Talk notes: substitutions in a nanobody against a bacterial N-acetyltransferase

The target is a GNAT family N-acetyltransferase from Bacteroidales, possibly one domain of it: MTERSKIIRFSACDIERLLFRMSSQFTPPLSQQVDIQGYASKLSEHAEFLIMDAEQVDSLVAFYTNHKEHKAYIPLVWVDGAKRRRGIGVRMLTELHRHIKSEGIETVGLEVHKNNSSAYSLYSRLGYRVVEDRNNKWLMCFDL
The starting binder is a nanobody, with residues counted sequentially from the first: EVQLVESGGGLVQAGGSLRLSCVASGITIDDLVMAWYRQPPGNERDWVATIYEDFTQYADSVKGRFTVSRDNAKNTLYLQMNSLEPEDTATYYCWDADNDIWGQGTLVTVSS

Co-folded model of the target and the binder:
Amino acid sequence: MTERSKIIRFSACDIERLLFRMSSQFTPPLSQQVDIQGYASKLSEHAEFLIMDAEQVDSLVAFYTNHKEHKAYIPLVWVDGAKRRRGIGVRMLTELHRHIKSEGIETVGLEVHKNNSSAYSLYSRLGYRVVEDRNNKWLMCFDL
Amino acid sequence: EVQLVESGGGLVQAGGSLRLSCVASGITIDDLVMAWYRQPPGNERDWVATIYEDFTQYADSVKGRFTVSRDNAKNTLYLQMNSLEPEDTATYYCWDADNDIWGQGTLVTVSS
């Protein structure tokens, strides 16, 4: 029953394909929030991805680490609605926390839209706290 | 039917210790993400600790005083609470994060 997550990097092309597939599952859609091609290029440069199934990517967490400052940042969390299992977001984030803590990271941050109450609830339940009001988003952080 | 039942709460003096148990039935907890929460009187439910396999995380307010553990043979999650302070007074809940299932809670009251 235990599936092992993997930490990988994706090409800009692969990321763009994933972003288009997930876009309509965000509120608002990702294509209305970001330039998808530009965002994929940005993520491909330095982001790592935690995935639960390398054969069929249907959930992921993208993250950056800054080892000098002992900080991580999560720009993107996605679970495909067609394959959504209730606890998969919690599982992925917990596995990410174990991974980055083992690398000496001390804090992790993310932004969540104020209108996205389900994502806010997920992060709050995992111990993230709001540290900054950023217009239409909250900046939330978790101490590892 | 899946159930989580907390026990071990009660009245304890400041500086004392208490061990909470959460017995699971209808599900095996050994590979689940499990957590403890607490709800102080008149306040929202706050995260306390998480355990996943051998990995544990704690809220800053309880680090060094509380220890989460589990006994897979007894299908039971534990919270060992040491050096208790009045601010630890709350109803404590266990949570199966993978299935989003909560226990009924057990009240801990820490008197000065």
Every structure and every binding effect described here was computed, not measured.

1. The first trial took a single substitution, p.Phe55Glu, in the binder's second CDR loop. Phe55 lay against a helix of the target, packing on Thr94, His97, Arg98 and Lys101. The variant was expected to hurt binding badly, and the starting design stayed the best design so far. The model could not settle on a way for the variant to dock, so there were no new contacts to read. Glutamate might have been thought to suit Arg98 and Lys101 by charge, but it lacks the aromatic surface that Phe55 laid on the helix, and that loss probably mattered more.

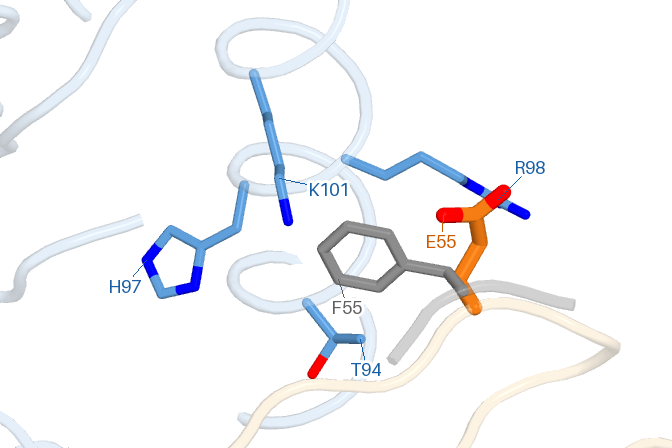
Close-up of p.Phe55Glu, with the old side chain in gray, the new one in orange, and the target's Thr94, His97, Arg98 and Lys101 in blue. Dashes in these pictures mark polar contacts in a single prediction; the text goes by what most predictions agree on, which may be fewer bonds.

2. Trial 2 moved to the third CDR loop with p.Ala97Leu, again on the starting design. Ala97 was a small residue packed on the target's Val90. The substitution ranked far lower, and it was not kept. No reliable docked arrangement came out of the prediction. Leucine is greasy enough for a valine neighbor, so the likelier trouble was its size: the space around position 97 may not admit a bulkier side chain.

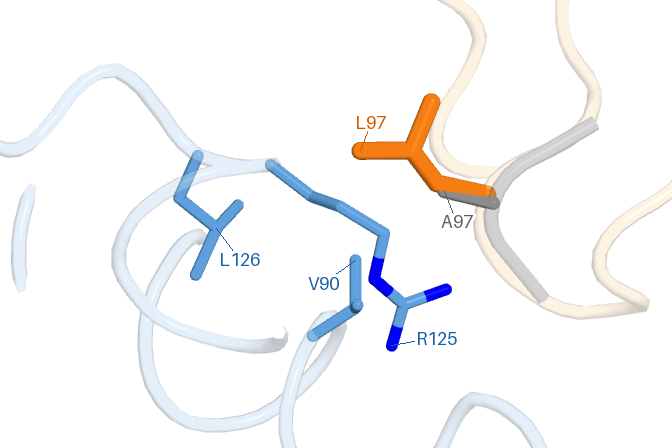
Close-up of p.Ala97Leu, with the target's Val90, Arg125 and Leu126.

3. Trial 3 combined p.Leu32Ile + p.Tyr52Asn + p.Phe55Gly. Leu32, in the first CDR loop, had no steady contact with the target. Tyr52, in the second, packed on the target's Arg91, Thr94, Glu95 and Arg98 and hydrogen-bonded to Arg91 and Glu95. Phe55 held its place on the same helix. Together the three were predicted to be far worse, and the best design so far was unchanged. The variant's placement on the target was too uncertain to interpret. Two aromatic side chains had been removed from one face of the helix, which is a plausible cause, though the trial could not divide the blame.

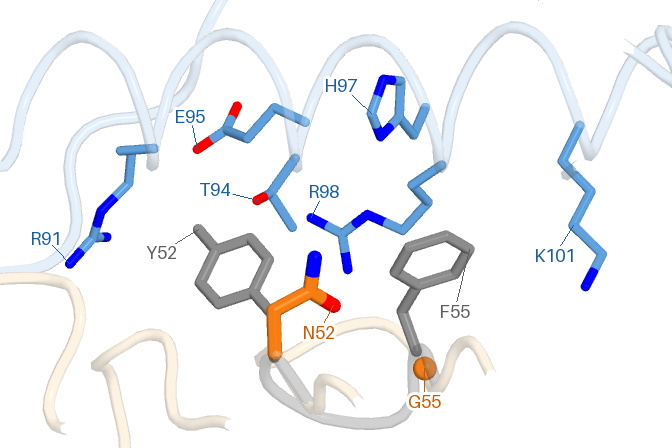
Close-up of p.Tyr52Asn and p.Phe55Gly, laid onto the earlier design's pose, with the target's Arg91, Thr94, Glu95, His97, Arg98 and Lys101.

4. Trial 4 paired p.Val33Pro + p.Tyr52Thr. Val33, in the first CDR loop, packed on the target's Thr94, next to the ground covered by Tyr52. The pair ranked far lower and was dropped. Once more, the model gave no trustworthy pose. Threonine is much smaller than tyrosine and has no ring, so lost packing is a fair guess; proline can also disturb a loop's backbone, and the two effects were not separated.

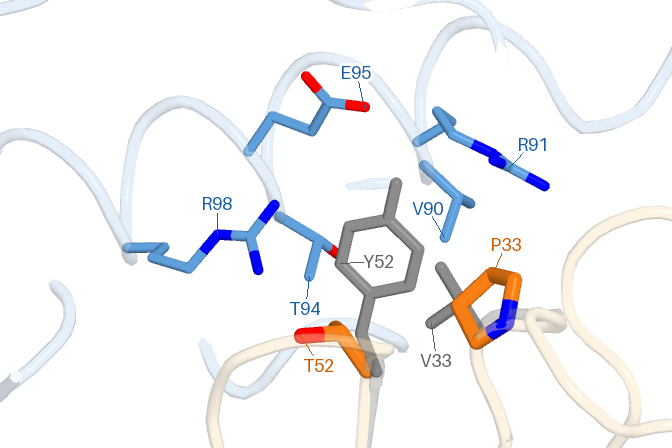
Close-up of p.Tyr52Thr and p.Val33Pro, laid onto the earlier design's pose, with the target's Val90, Arg91, Thr94, Glu95 and Arg98.

5. Trial 5 joined p.Leu32Trp + p.Ala97Ser, still on the starting design. Leu32 had been making no steady contact, and Ala97 sat on the target's Val90. This pair was expected to help, and it became the best design so far. Trp32 now packed on the target's Gly87 and Arg91, while Ser97 kept the packing on Val90. Serine is nearly as small as alanine, which fits a tight site. The new tryptophan contacts looked like the obvious source of the gain, but nothing here isolated them.

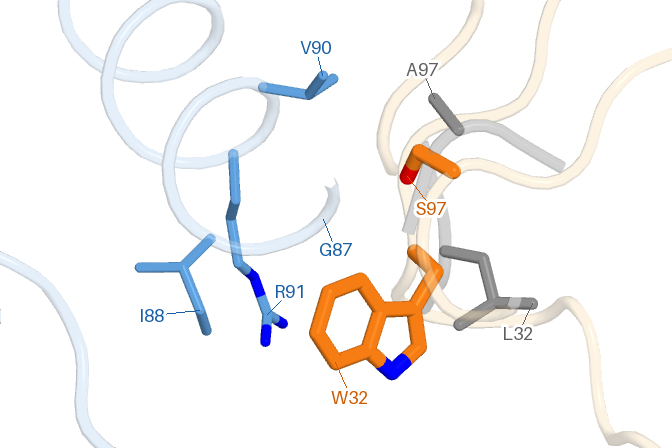
Close-up of p.Ala97Ser and p.Leu32Trp, with the target's Gly87, Ile88, Val90 and Arg91.

6. Trial 6 built on that design with p.Tyr52Leu + p.Asp98Ile + p.Asp100Pro. Tyr52 was packing on Arg91, Thr94, Glu95 and Arg98 of the target, with a hydrogen bond to Glu95. In the third CDR loop, Asp98 only grazed Arg85 and Gly87, whereas Asp100 formed a salt bridge with Arg125. The triple substitution ranked lower and was not carried forward. Leu52 kept the packing on Arg91, Thr94 and Glu95 but lost Arg98 and the hydrogen bond. Ile98 had no steady contact, and Pro100 packed on Arg86 without the salt bridge. Ser97 gained a backbone-to-backbone hydrogen bond with Gly87, evidently not enough to compensate. Losing polar and charged partners is the likely cost, shared in unknown proportions.

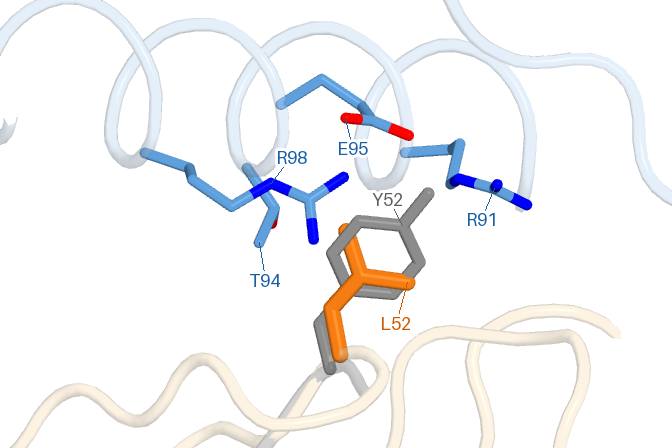
Close-up of p.Tyr52Leu, with the target's Arg91, Thr94, Glu95 and Arg98.

7. Trial 7 tested p.Trp32Ile + p.Thr56Lys + p.Asp100Tyr. Trp32 was packed on the target's Gly87 and Arg91, Thr56 in the second CDR loop brushed Lys101, and Asp100 held its salt bridge with Arg125. The result was level with the best design so far, which therefore stayed in place. Ile32 and Lys56 made no steady contact. Tyr100 packed on Arg86 and Arg125, and the backbone of Asn99 gained a hydrogen bond to Arg86. An aromatic ring can lie well against arginine, so packing may have partly stood in for the lost charge pair.

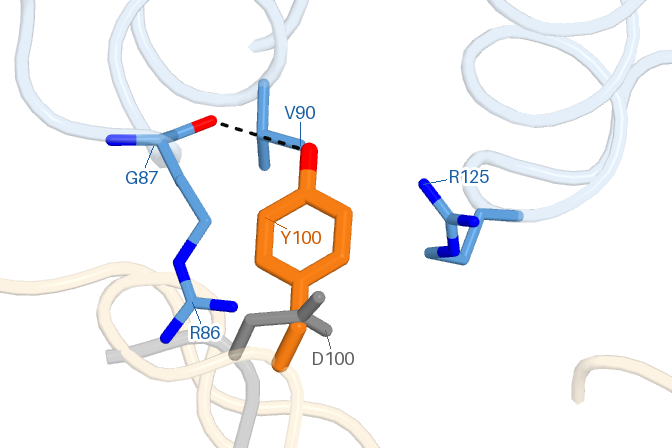
Close-up of p.Asp100Tyr, with the target's Arg86, Gly87, Val90 and Arg125.

8. Trial 8 took p.Trp32Ile alone, replacing the tryptophan that packed on the target's Gly87 and Arg91. By prediction the single substitution ranked higher, and it became the best design so far. Ile32 made only a marginal contact with Arg91, so the contacts do not explain the gain; they would have suggested the reverse. Two earlier results now read differently. Isoleucine at 32 was probably not what sank trial 3, and in trial 7 the lysine and tyrosine together seem to have cancelled its benefit.

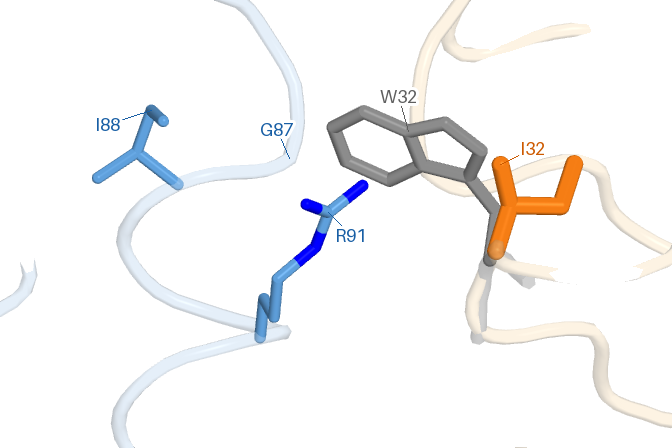
Close-up of p.Trp32Ile, with the target's Gly87, Ile88 and Arg91.

9. Trial 9 brought in p.Gln57Leu + p.Asp98Tyr + p.Asn99Asp. Gln57, in the second CDR loop, packed on the target's His97 and Phe142 and hydrogen-bonded to His97. Asp98 formed a salt bridge with Arg91, and Asn99 used its backbone to hydrogen-bond to Arg86. The combination was expected to help, and it was carried forward as the best design so far. Leu57 packed on His97, Phe142 and Leu144; Tyr98 packed on Arg86; Asp99 made a salt bridge with Arg86. Asp100 lost its own packing on that arginine. A greasy side chain beside Phe142 and Leu144, and an acid beside Arg86, are both sensible matches, but the three substitutions share the credit.

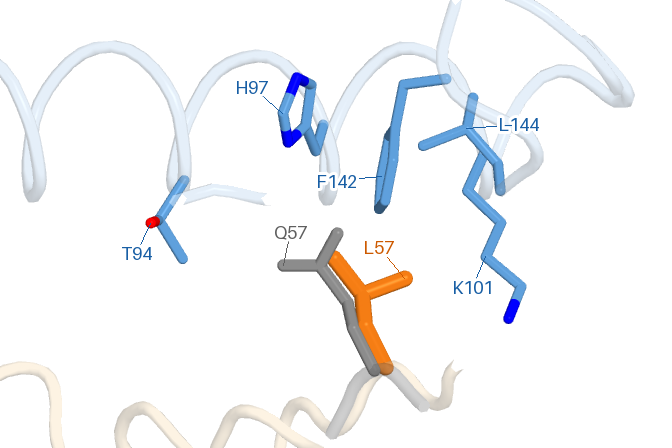
Close-up of p.Gln57Leu, with the target's Thr94, His97, Lys101, Phe142 and Leu144.

10. Trial 10 changed one residue, p.Asp99Lys, at the salt bridge with the target's Arg86. It ranked lower, and Asp99 was retained. Lys99 still hydrogen-bonded to Arg86, but through its backbone, and the salt bridge was gone. The likely reason is charge: lysine and arginine are both positive, so an attraction gave way to a probable repulsion.

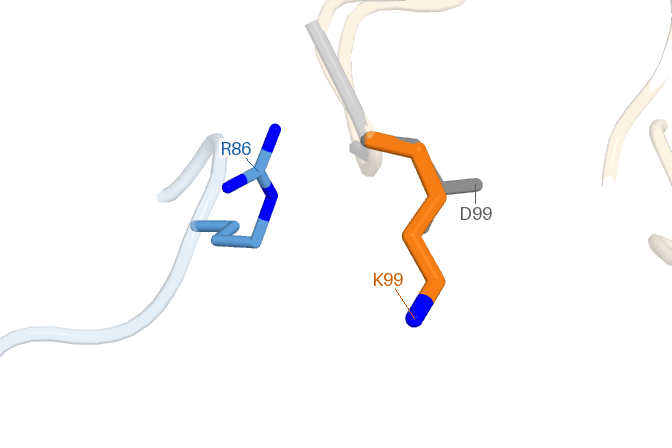
Close-up of p.Asp99Lys, with the target's Arg86.

11. Trial 11 combined p.Tyr52Pro + p.Trp95Tyr. Tyr52 was on the helix, touching Arg91, Thr94, Glu95 and Arg98, with its hydrogen bond to Glu95. Trp95, in the third CDR loop, packed on the target's Val90 and Arg125. The prediction put the pair far below the best design so far, which stood. No dependable binding arrangement emerged. Proline has neither the ring nor the hydroxyl of tyrosine, and tyrosine is smaller than tryptophan; either loss could be responsible.

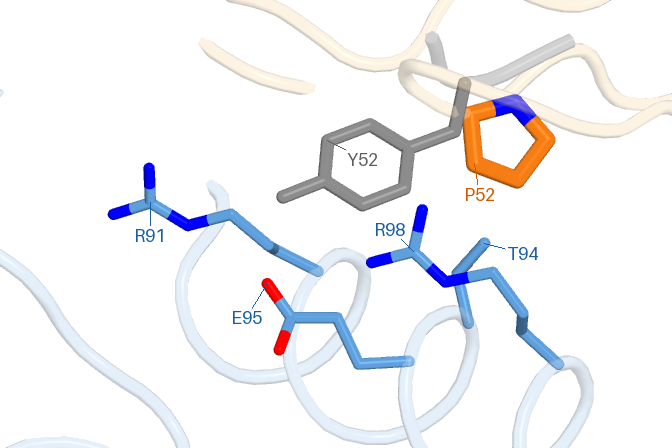
Close-up of p.Tyr52Pro, laid onto the earlier design's pose, with the target's Arg91, Thr94, Glu95 and Arg98.

12. Trial 12 was p.Phe55Gln + p.Trp95Tyr + p.Ser97Val. Phe55 packed on Thr94, His97, Arg98 and Lys101 of the target, Trp95 on Val90 and Arg125, and Ser97 on Val90. These changes were expected to hurt severely, and none was kept. The docked position was again unresolved. Glutamine gives up the aromatic surface at 55, just as glutamate did when tried alone, so that is a reasonable suspect, though not the only one.

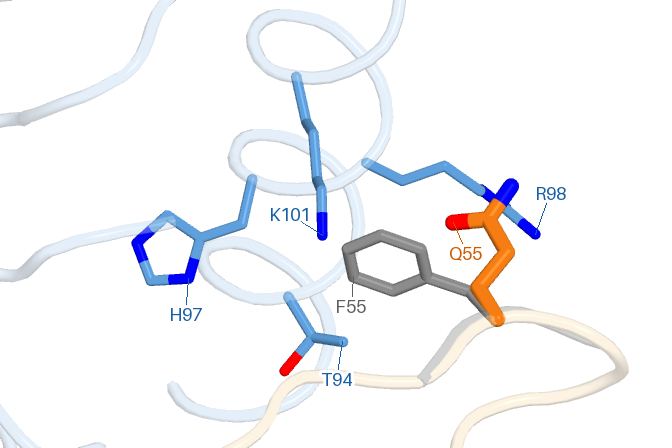
Close-up of p.Phe55Gln, laid onto the earlier design's pose, with the target's Thr94, His97, Arg98 and Lys101.

13. Trial 13 set p.Asp31His + p.Phe55Tyr + p.Ser97Thr on the same design. Asp31, in the first CDR loop, had only a glancing contact with the target's Met1; Phe55 and Ser97 were in their usual packing positions. The triple ranked far lower and went no further. With no firm pose, the contacts could not explain why. Tyr55 kept an aromatic ring, so lost aromaticity cannot be the reason here. Threonine is bulkier than serine, and crowding at 97 is one possibility.

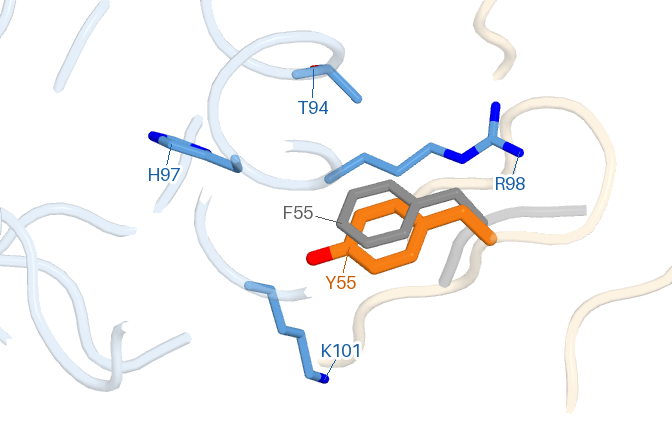
Close-up of p.Phe55Tyr, with the target's Thr94, His97, Arg98 and Lys101.

14. Trial 14 carried p.Thr56Trp + p.Tyr98Glu + p.Asp100Tyr. Thr56 brushed the target's Lys101, Tyr98 packed on Arg86, and Asp100 was in its salt bridge with Arg125. Binding was predicted to be much weaker, and the best design so far held. This time there was a pose to read. Trp56 did no more than Thr56 had, Glu98 hardly met Arg86, and Tyr100 packed on Arg86 and Arg125. The salt bridge between Asp99 and Arg86 disappeared as well. The loss of two charge pairs probably contributed.

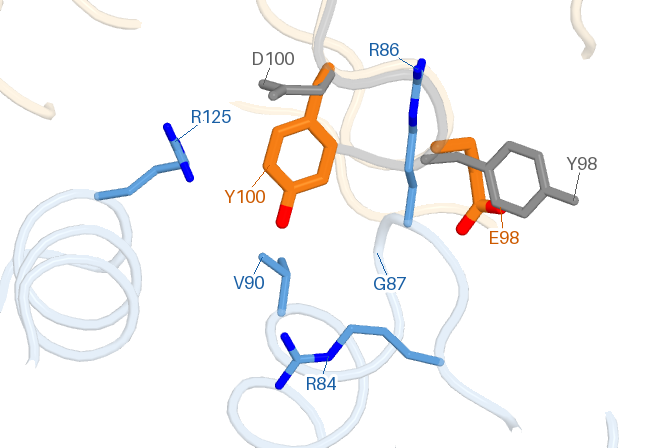
Close-up of p.Asp100Tyr and p.Tyr98Glu, with the target's Arg84, Arg86, Gly87 and Val90, and Arg125.

15. Trial 15 paired p.Trp95Tyr + p.Tyr98Asp. Trp95 packed on the target's Val90 and Arg125, and Tyr98 on Arg86. The two together ranked far lower and were discarded. The model offered no confident placement. Aspartate had occupied position 98 in earlier designs that docked clearly, so the smaller ring at 95 is the stronger suspect, but it was never tested alone.

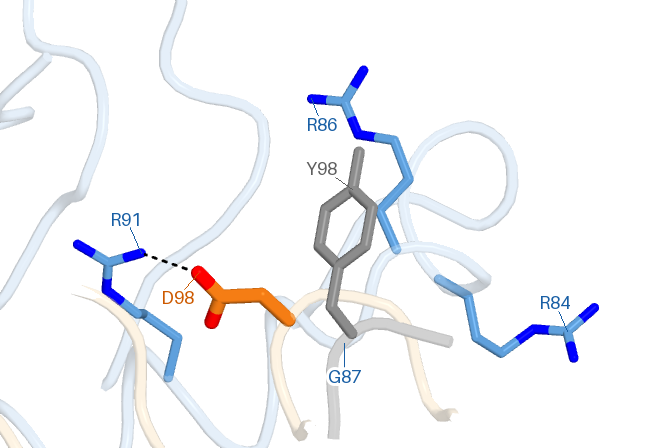
Close-up of p.Tyr98Asp, with the target's Arg84, Arg86, Gly87 and Arg91.

16. Trial 16 tried p.Thr56Asn + p.Tyr98Arg. Thr56 was in marginal contact with the target's Lys101, and Tyr98 packed on Arg86. The variant was expected to hurt, and was not adopted. Asn56 still only grazed Lys101, and Arg98 still packed on Arg86. With the contacts so alike, the likelier problem is a positive side chain set against a positive one.

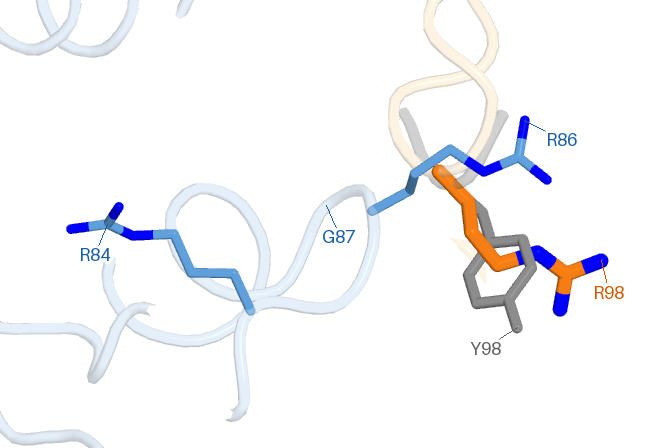
Close-up of p.Tyr98Arg from the trial with p.Thr56Asn, showing the target's Arg84, Arg86 and Gly87.

17. Trial 17 kept the arginine but changed its partner: p.Glu53Thr + p.Tyr98Arg. Glu53, in the second CDR loop, made a salt bridge with the target's Arg98, and Tyr98 of the binder packed on Arg86. This pair also ranked lower, leaving the best design so far in place. Thr53 made a hydrogen bond to Arg98 instead of the salt bridge, and the binder's Arg98 packed on Arg86. Lost charge pairing at 53 may have added to the unfavorable charge at 98.

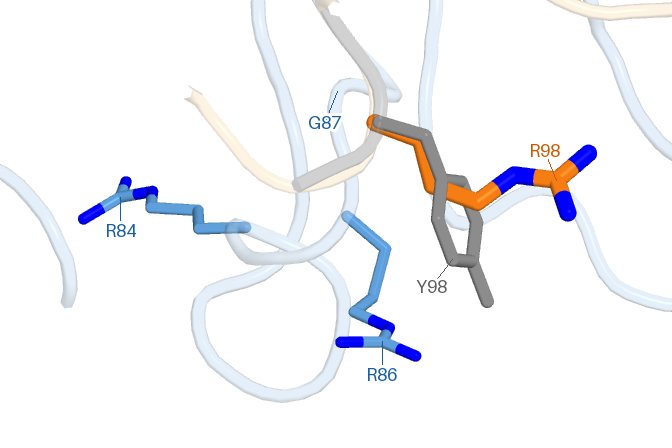
Close-up of p.Tyr98Arg from the trial with p.Glu53Thr, showing the target's Arg84, Arg86 and Gly87.

18. Trial 18 applied p.Leu57Gln + p.Ser97Ala. Leu57 packed on the target's His97, Phe142 and Leu144, and Ser97 on Val90. The pair ranked lower and was not accepted. Gln57 regained a hydrogen bond to His97 but lost Leu144, while Ala97 packed on Val90 as serine had. The lost greasy contact is the visible difference, though the change at 97 may also have counted.

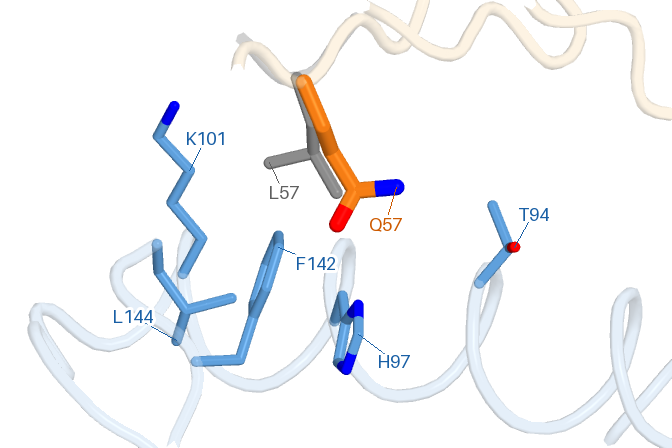
Close-up of p.Leu57Gln, with the target's Thr94, His97, Lys101, Phe142 and Leu144.

That was the last trial. The overall best was the design from trial 9, predicted to rank far above the start. It differs by p.Leu32Ile + p.Gln57Leu + p.Ala97Ser + p.Asp98Tyr + p.Asn99Asp: EVQLVESGGGLVQAGGSLRLSCVASGITIDDIVMAWYRQPPGNERDWVATIYEDFTLYADSVKGRFTVSRDNAKNTLYLQMNSLEPEDTATYYCWDSYDDIWGQGTLVTVSS

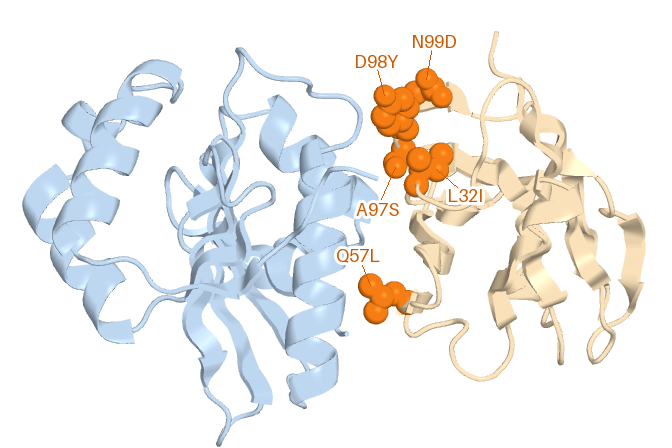
The whole final complex, with the target in pale blue, the binder in pale orange, and the side chains that differ from the start as orange spheres.

What does this target want from a binder? The predictions favor an aromatic grip on the helix running through Val90, Thr94 and Arg98. Phe55 is the best supported part of it: glutamate failed there alone, and glycine, glutamine and tyrosine failed in company. Tyr52 combines packing with a hydrogen bond to Glu95, and none of its four replacements, always tried with other changes, did well. Trp95 covers Val90 and Arg125; tyrosine there appeared only in variants that fell far behind, so keeping tryptophan is prudent rather than proven.

Position 97 favors a small side chain. Leucine failed alone, and valine and threonine failed in combinations. Serine may have a small edge over alanine, but no trial isolated it. At 57, leucine suits the greasy patch of Phe142 and Leu144 better than glutamine does, again judging from combined changes. Isoleucine at 32 beat tryptophan in a clean comparison, a reminder that more contact does not always mean a better prediction.

The target's Arg86 and Arg125 favor acids at 99 and 100. Lysine at 99 was unfavorable by itself; at 100, the evidence for aspartate comes from mixed trials. Tyrosine at 98 packs on Arg86, and arginine there is best avoided, since both variants carrying it ranked lower. Glu53 is worth keeping for its salt bridge with the target's Arg98, though its replacement was tested only alongside another change. In short, the predictions favor aromatics on the helix, a small residue facing Val90, a greasy one near Leu144, and negative rather than positive charge beside the arginines.